# Side-chain substitutions in a nanobody against ketosteroid isomerase

The starting design is a nanobody (VHH) modelled against several loops and neighboring helices of ketosteroid isomerase. All structures and binding effects described here are predictions, not measurements.

Target sequence: MTREEMDELFERHCAAEAANDVDAIMDTLAEDVEHDAVGDPQGTLRDPAAIAQRYRDLFDAISEDKMETVHRYYGEDFFVDESHWYGRATGTFLGIPGGNRPIDFRILHVCEIRDDKISRENVWLDTAAIMQQLTAPA

Starting binder: QLQLVESGGGLVQAGGSLRLSCTASGSIFAAGWFRQGPGKEREFVAYIMWIDGITYYADSVKGRFTISRDNAKNTLYLQMNSLKSEDTAVYYCAALRENNWYDNVWGKGTRVTVSS

Structure prediction before any mutation:
């Protein structure tokens, strides 16, 4: 894929996430995708139904206002996206009731590509920053 | 099925100390203490990640309360020192299972009353 095609793929994936559209998210993923949300107790998921449920659980906990790309790096068959996420903790996240408070954090995606789809999504959230915001006085 | 049993609550004079315990019947990813004072919403007190022992505290208790764990007994502790009347609350143990990052399992709570 070209850099422009990688951008279009990731932007479609992110737009689906912002819309909480799990079916559209899954359409950007390969059938045999590895979904690795670092720190998530379930670890790396390969079952599409489990991956879809991971997204549903996330959307019950947080709601995105925007995500701004800080920088994107490209390899031949992968990219790395460094972004800043802004939104609200609308449910319980990391064990802490969010109380609909605003949160913001850095997020890193390492995405491998095969056959014009994401074949591995490795995502890193700044959970220390999230926990600090969730445990601060409201 | 994870179950949590709290103990150690009671009546204590301001400036005194209490130690709360919470024994878990299953595997834990993270665990902590929440409290609900009279006429108030339940609030975060302290939390500990089970594997690496990293701790988090509410600002109102930092320096006075210490959370700890005993892996062999699968037990969570809260050492409460320099107690104040505003610490009066029902204290709840909460834990995350290793396969669920979003839903706490809750204990029934133990009452702490700090008299002046």
């Amino acid at each position: 894929m070209t850099r422009e095609e990688m951008d279009e793929l990731f932007e479609r994936h992110c737009a689906a996430e912002a819309a909480n559209d799990v079916d559209a998210i899954m359409d950007t993923l390969a059938e045999d995708v590895e979904h690795d949300a670092v720190g998530d107790p379930q670890g790396t998921l390969r079952d599409p139904a489990a991956i879809a449920q991971r997204y549903r659980d996330l959307f019950d906990a947080i709601s995105e206002d925007k995500m701004e790309t800080v920088h994107r790096y490209y390899g031949e068959d992968f990219f790395v996206d460094e972004s800043h996420w802004y939104g609200r903790a609308t449910g319980t996240f990391l064990g802490i009731p969010g109380g609909n408070r605003p949160i913001d954090f850095r997020i890193l995606h390492v995405c491998e590509i095969r056959d014009d789809k994401i074949s591995r999504e490795n995502v890193w959230l700044d959970t220390a920053a999230i926990m600090q915001q969730l445990t601060a006085p409201a | 099925q994870l179950q949590l049993v709290e103990s150690g609550g009671g009546l204590v004079q301001a400036g005194g100390s209490l130690r709360l315990s919470c024994t878990a019947s299953g595997s834990i990813f993270a665990a902590g203490w929440f409290r609900q004072g009279p006429g108030k919403e339940r609030e975060f007190v302290a939390y500990i990640m089970w594997i690496d022992g990293i701790t988090y505290y509410a600002d109102s208790v930092k320096g006075r309360f210490t959370i700890s764990r005993d892996n062999a007994k699968n037990t969570l502790y809260l050492q409460m020192n320099s107690l104040k009347s505003e610490d009066t609350a029902v204290y709840y143990c909460a834990a995350l299972r290793e396969n669920n990052w979003y839903d706490n399992v809750w204990g029934k709570g133990t009452r702490v009353t700090v008299s002046s």

Residues are numbered sequentially along each chain, not by an antibody scheme. The binder's third hypervariable loop, CDR3, supplies the center of the interface. Its Trp101 lies against target Gly39, Asp40, Pro41, Leu94 and Thr127, and its Tyr102 against target Asp57, Leu58, Ala61 and Phe93. Binder Leu96 and Asn104 both touch target Gly95, with Asn104 hydrogen-bonding to the glycine's backbone.

Around this center, binder Phe29 meets target Pro41. Binder Phe34 and Phe44 together cover target Ile96, Pro97 and Thr135, while binder Tyr56 and Asp59 rest on target Met131 and Pro137, respectively. Each mutant is compared with its parent, the best design up to that point.

## 1. Met49Trp

With Met49Trp, the binder is predicted to bind the target far more readily. Met49, at the start of CDR2, has no stable partner, whereas tryptophan reaches target Leu94. Nearby, binder Leu96 also gains Leu94, binder Trp101 gains target Phe93, and binder Tyr102 forms a main-chain hydrogen bond with target Gly95. Binder Phe34 gives up target Ile96.

The broad, rigid indole probably fills space that flexible methionine leaves open, helping CDR3 settle against the target's Phe93–Gly95 segment. This mutant becomes the parent.

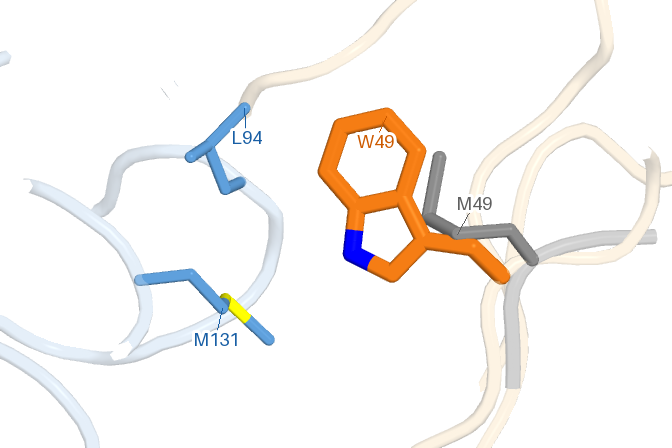
Met49Trp near target Leu94 and Met131, with the old side chain in gray, the new one in orange and target residues in blue. Here and below, any dashes link polar atoms that lie close in one sampled model; some don't hold up in repeat predictions, and the text doesn't count them.

## 2. Tyr56Glu + Trp101Leu

Tyr56Glu + Trp101Leu seems to diminish predicted affinity sharply. Glu56 keeps the tyrosine's contact with target Met131 but loses Thr135. Leu101 still lies against target Asp40 and Pro41, but no longer against Gly39, Phe93, Leu94 or Thr127. Its backbone gains a hydrogen bond to target Gly95 as binder Tyr102 loses one.

Both substitutions remove aromatic surface, a likely cost that cannot be divided between them here. The parent is retained.

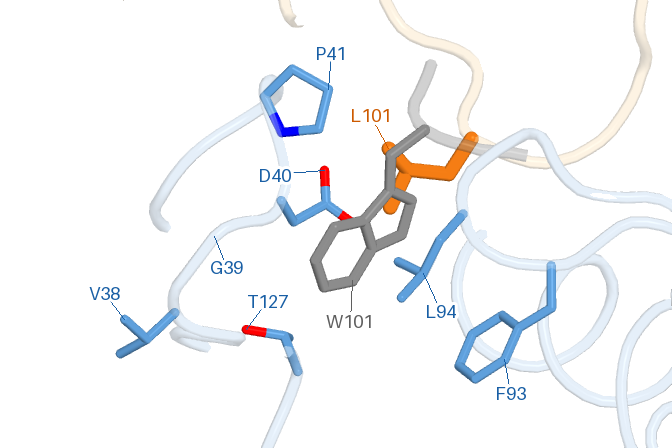
Trp101Leu among target Val38 to Pro41, Phe93, Leu94 and Thr127.

## 3. Glu98Ser + Asp103Gly

The Glu98Ser + Asp103Gly mutant underperforms the parent in the model. Both CDR3 positions are peripheral: residue 98 grazes target Pro41, adding Gln42 as serine, and residue 103 grazes target Thr92 in either form. Elsewhere, binder Trp101 loses target Phe93, and binder Tyr102 loses its bond to target Gly95.

Smaller residues, especially glycine, may loosen the loop that positions these aromatic side chains. Neither substitution is kept.

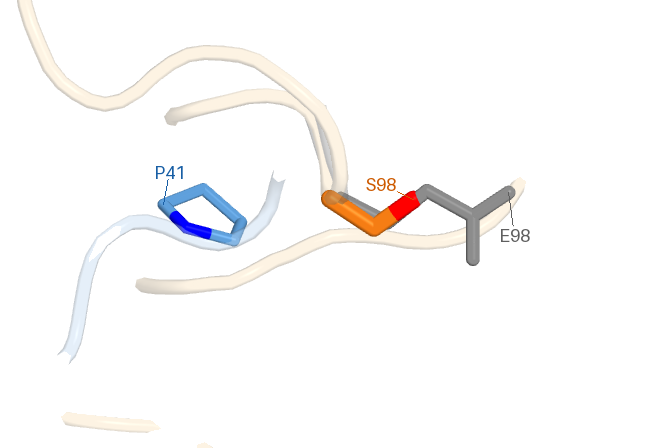
Glu98Ser beside target Pro41.

## 4. Tyr56Ser + Tyr102Arg

Put simply, Tyr56Ser + Tyr102Arg is expected to make the binder stick far less tightly. In the parent, Tyr56 covers target Met131 and Thr135, and Tyr102 lies between the target's Asp57–Ala61 helical stretch and Phe93. The mutant cannot be placed reliably, so its contacts are unknown.

Arginine might look like a good partner for target Asp57, but Leu58, Ala61 and Phe93 form a nonpolar surface that probably prefers a ring. Serine also removes bulk at the other site. The parent stands.

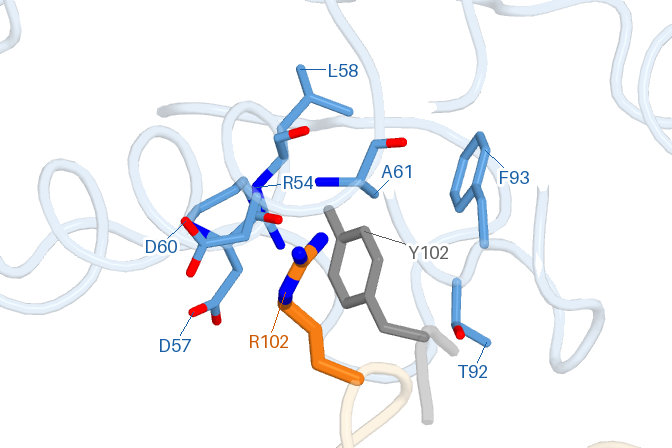
Tyr102Arg, overlaid on the parent's pose, near target Asp57, Leu58, Ala61 and Phe93.

## 5. Asp103Tyr + Asn104His

With Asp103Tyr + Asn104His in place, computed binding is far weaker than for the parent. Asp103 originally only brushes target Thr92, while Asn104 hydrogen-bonds to the backbone of target Gly95. Two bulkier residues might disturb that close approach, but there is no dependable model of the mutant complex to confirm it. The pair is discarded.

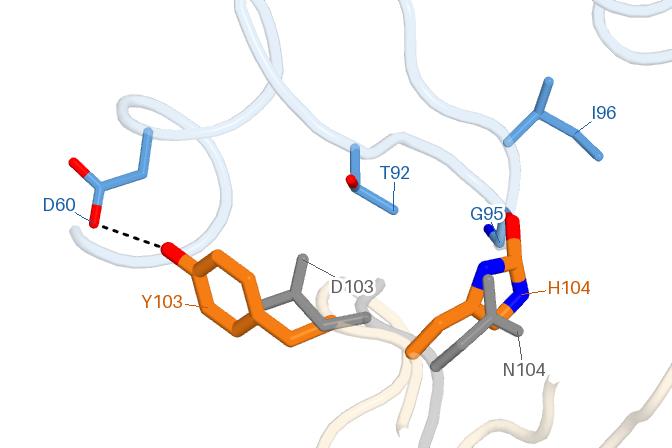
Asp103Tyr and Asn104His with target Asp60, Thr92, Gly95 and Ile96.

## 6. Phe29Tyr + Trp49Met

In brief, the prediction for Phe29Tyr + Trp49Met is much worse. In CDR1, Tyr29 keeps target Pro41 and adds a hydrogen bond to the backbone of target Gly39. Restoring Met49, however, removes that position's contact with target Leu94. Binder Trp101 also loses target Thr127, and binder Tyr102 its bond to target Gly95.

Mutant 1 makes the loss of Trp49 the likely cause, and the effect of Tyr29 alone remains unknown. The parent is unchanged.

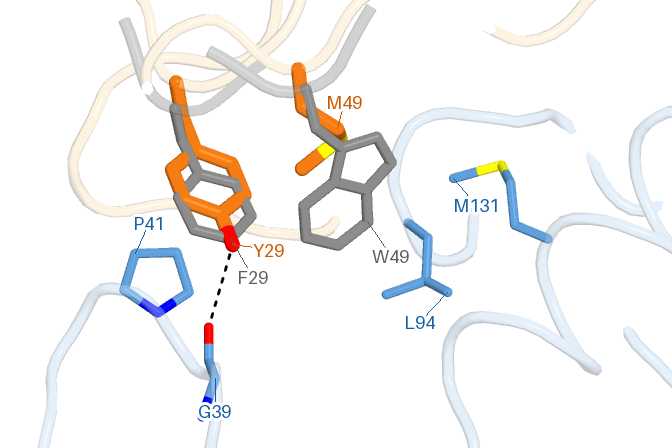
Phe29Tyr and Trp49Met with target Gly39, Pro41, Leu94 and Met131.

## 7. Trp101Met + Tyr102Trp

Carrying Trp101Met + Tyr102Trp, the binder is predicted to bind far less readily. Met101 retains only target Asp40 and Pro41 from the tryptophan's wide footprint. Trp102 covers the same residues as tyrosine and hydrogen-bonds to target Asp57. However, the main-chain bonds to target Leu94 and Gly95 disappear, and binder Leu96 parts from Leu94.

The new polar contact apparently cannot repay the lost fit along this target loop. Neither substitution is carried forward.

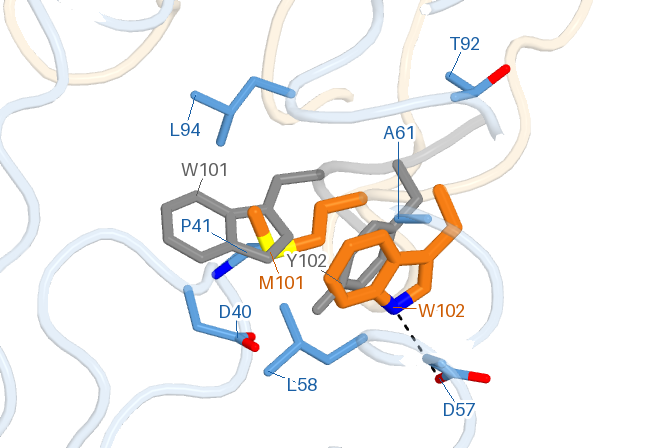
Trp101Met and Tyr102Trp near target Asp40, Pro41, Asp57, Leu58, Ala61 and Leu94.

## 8. Asn99Leu

Asn99Leu appears to lower modelled affinity. Asn99, in CDR3, only skims target Pro41 and Gln42. Leucine rests against Gln42 and hydrogen-bonds to it through its own backbone, but binder Trp101 loses target Thr127.

A gain at the edge may therefore come at the expense of the center, and a nonpolar side chain may be poorly suited beside glutamine. The parent keeps Asn99.

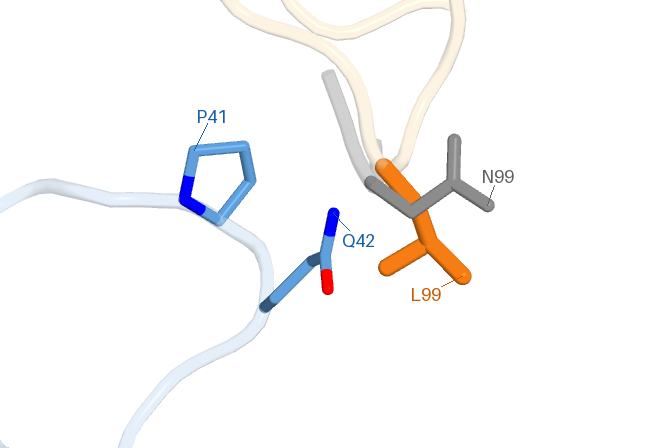
Asn99Leu beside target Pro41 and Gln42.

## 9. Glu98Phe + Asn99Gln

The Glu98Phe + Asn99Gln mutant falls far short of the parent in predicted binding. Phe98 makes only the glancing contact with target Pro41 that glutamate makes, and the Gln99 backbone bonds to target Gln42. Meanwhile, binder Trp101 loses target Thr127, and binder Tyr102 its bond to target Gly95.

As in mutant 3, peripheral substitutions seem to shift the central residues of CDR3. Both are dropped.

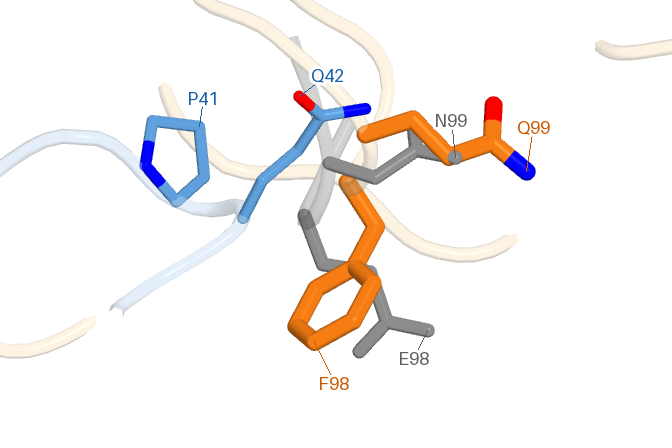
Glu98Phe and Asn99Gln beside target Pro41 and Gln42.

## 10. Phe29Leu + Ile51Arg

Phe29Leu + Ile51Arg is expected to make the binder stick more tightly. Leu29 lies against target Pro41 as phenylalanine does, so this contact does not require an aromatic ring. Position 51, in CDR2, has no persistent target contact as either isoleucine or arginine.

The contacts do not explain the gain, and neither substitution can be credited alone. The double mutant becomes the parent.

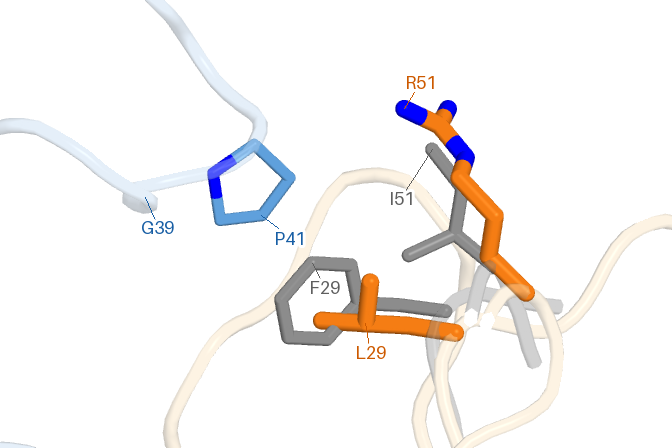
Phe29Leu and Ile51Arg with target Gly39 and Pro41.

## 11. Glu98Asp + Asn100Phe

With Glu98Asp + Asn100Phe in place, computed binding is stronger than for the parent. Asp98 preserves both the negative charge and the light touch on target Pro41. Asn100 also only brushes Pro41, but Phe100 reaches target Asp57, on the helix that binder Tyr102 already contacts.

Wider coverage of this helix is a plausible reason for the gain, although the shorter acid at 98 may contribute. Both substitutions pass into the new parent.

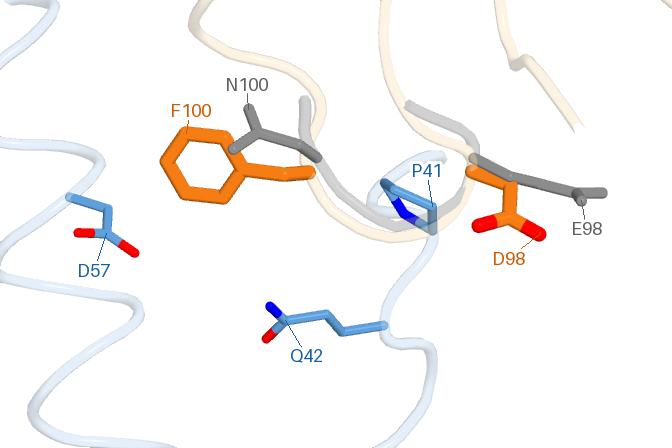
Glu98Asp and Asn100Phe with target Pro41, Gln42 and Asp57.

## 12. Asn99Phe + Tyr102Arg

The computed verdict on Asn99Phe + Tyr102Arg is much worse. In the current parent, the Asn99 backbone bonds to target Gln42, and Tyr102 sits on target Asp57, Leu58, Ala61 and Phe93. No trustworthy arrangement emerges for the mutant.

The resemblance to mutant 4 suggests that arginine suits position 102 poorly, although it is accompanied by another substitution in both cases. The parent is retained.

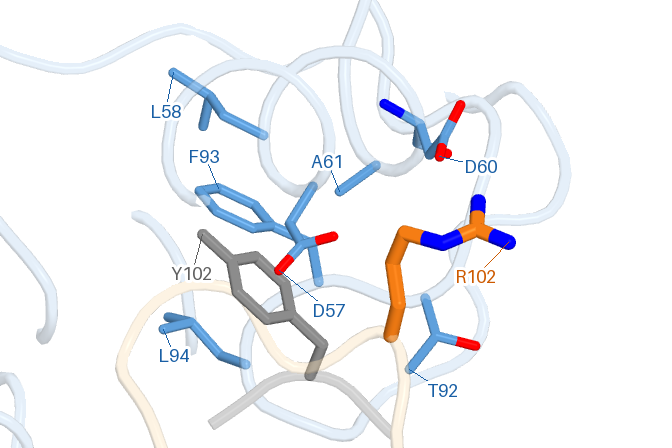
Tyr102Arg near target Asp57, Leu58, Asp60, Ala61 and Phe93.

## 13. Phe100Val

With Phe100Val, the binder is predicted to engage the target far less readily. Valine loses target Asp57 and merely grazes Pro41, and binder Asn99 loses its backbone bond to target Gln42.

This single substitution supports a role for Phe100 in mutant 11. Valine is hydrophobic too, so reach and shape probably matter more than hydrophobicity alone. Phe100 stays.

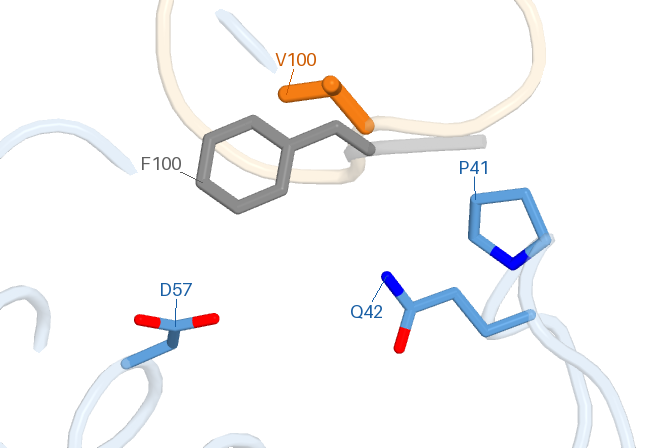
Phe100Val with target Pro41, Gln42 and Asp57.

## 14. Asn104Leu

Asn104Leu seems to reduce predicted affinity greatly. Leucine is similar in size and still touches target Gly95, but its side chain cannot make asparagine's hydrogen bond. The main-chain bond to Gly95 moves from binder Tyr102 to Trp101, which loses target Phe93. Binder Tyr47 gains target Met131 and a bond to the backbone of target Leu94, without making up the deficit.

The Asn104 amide probably holds CDR3 in register with the target loop. It remains in the parent.

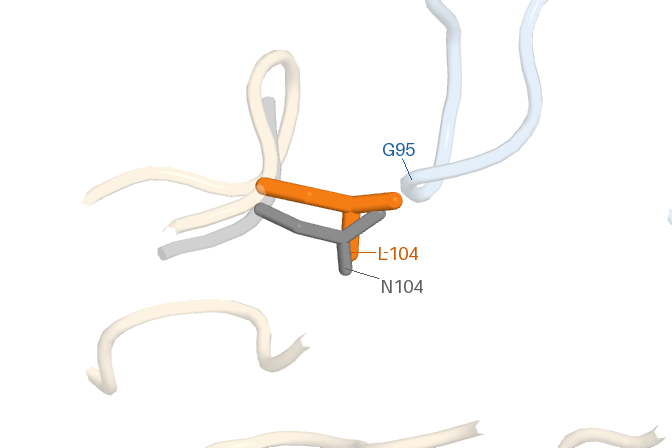
Asn104Leu beside target Gly95.

## 15. Trp49Tyr + Phe100Met

The Trp49Tyr + Phe100Met mutant underperforms the parent by a wide margin in the model. Trp49, which in this parent covers target Leu94 and Met131, gives way to a tyrosine that only hydrogen-bonds to the Leu94 backbone. Met100 loses target Asp57 and just skims Pro41.

Binder Tyr47 gains target Gly95, and binder Trp101 gains bonds to target Gly39 and Gly95. Binder Leu96, however, loses target Leu94, and binder Tyr102 its bond to Gly95. Added hydrogen bonds again seem a poor exchange for lost packing, and the pair is rejected.

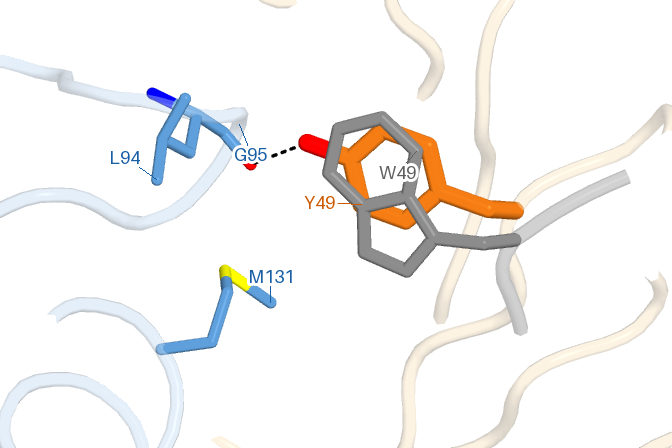
Trp49Tyr near target Leu94, Gly95 and Met131.

## What the target wants from a binder

The best design is mutant 11, which carries Phe29Leu + Met49Trp + Ile51Arg + Glu98Asp + Asn100Phe. Its interface is modelled with confidence, and it is predicted to bind far better than the starting design.

Final binder: QLQLVESGGGLVQAGGSLRLSCTASGSILAAGWFRQGPGKEREFVAYIWWRDGITYYADSVKGRFTISRDNAKNTLYLQMNSLKSEDTAVYYCAALRDNFWYDNVWGKGTRVTVSS

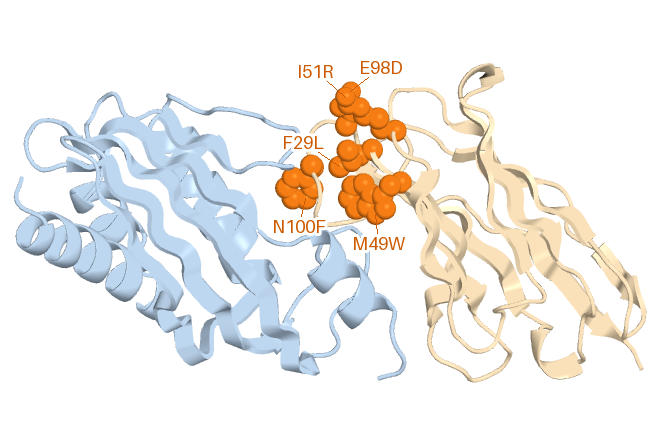
The final complex, with the target in pale blue, the binder in pale orange and side chains that differ from the start as orange spheres.

The predictions favor large aromatic side chains at the heart of the binder's interface. Trp49 covers target Leu94 and Met131, Phe100 reaches target Asp57, Trp101 bridges the target's Pro41 and Leu94 loops, and Tyr102 lies between the target's Asp57 helix and Phe93. Single substitutions support the choices at 49 and 100, while the evidence for 101, 102 and the outlying Tyr56 comes from pairs.

They also favor a small amide at binder position 104, bonded to the backbone of target Gly95. At the binder's rim, the preferred design has an acid at 98, asparagine at 99, and Leu29 paired with Arg51.

The changes to avoid, according to these predictions, are smaller residues at the aromatic positions, arginine at 102, leucine at 99 or 104, and peripheral substitutions that disturb CDR3. Every mutant that loses the main-chain bond between binder Tyr102 and target Gly95 ranks below its parent, even when it gains hydrogen bonds elsewhere.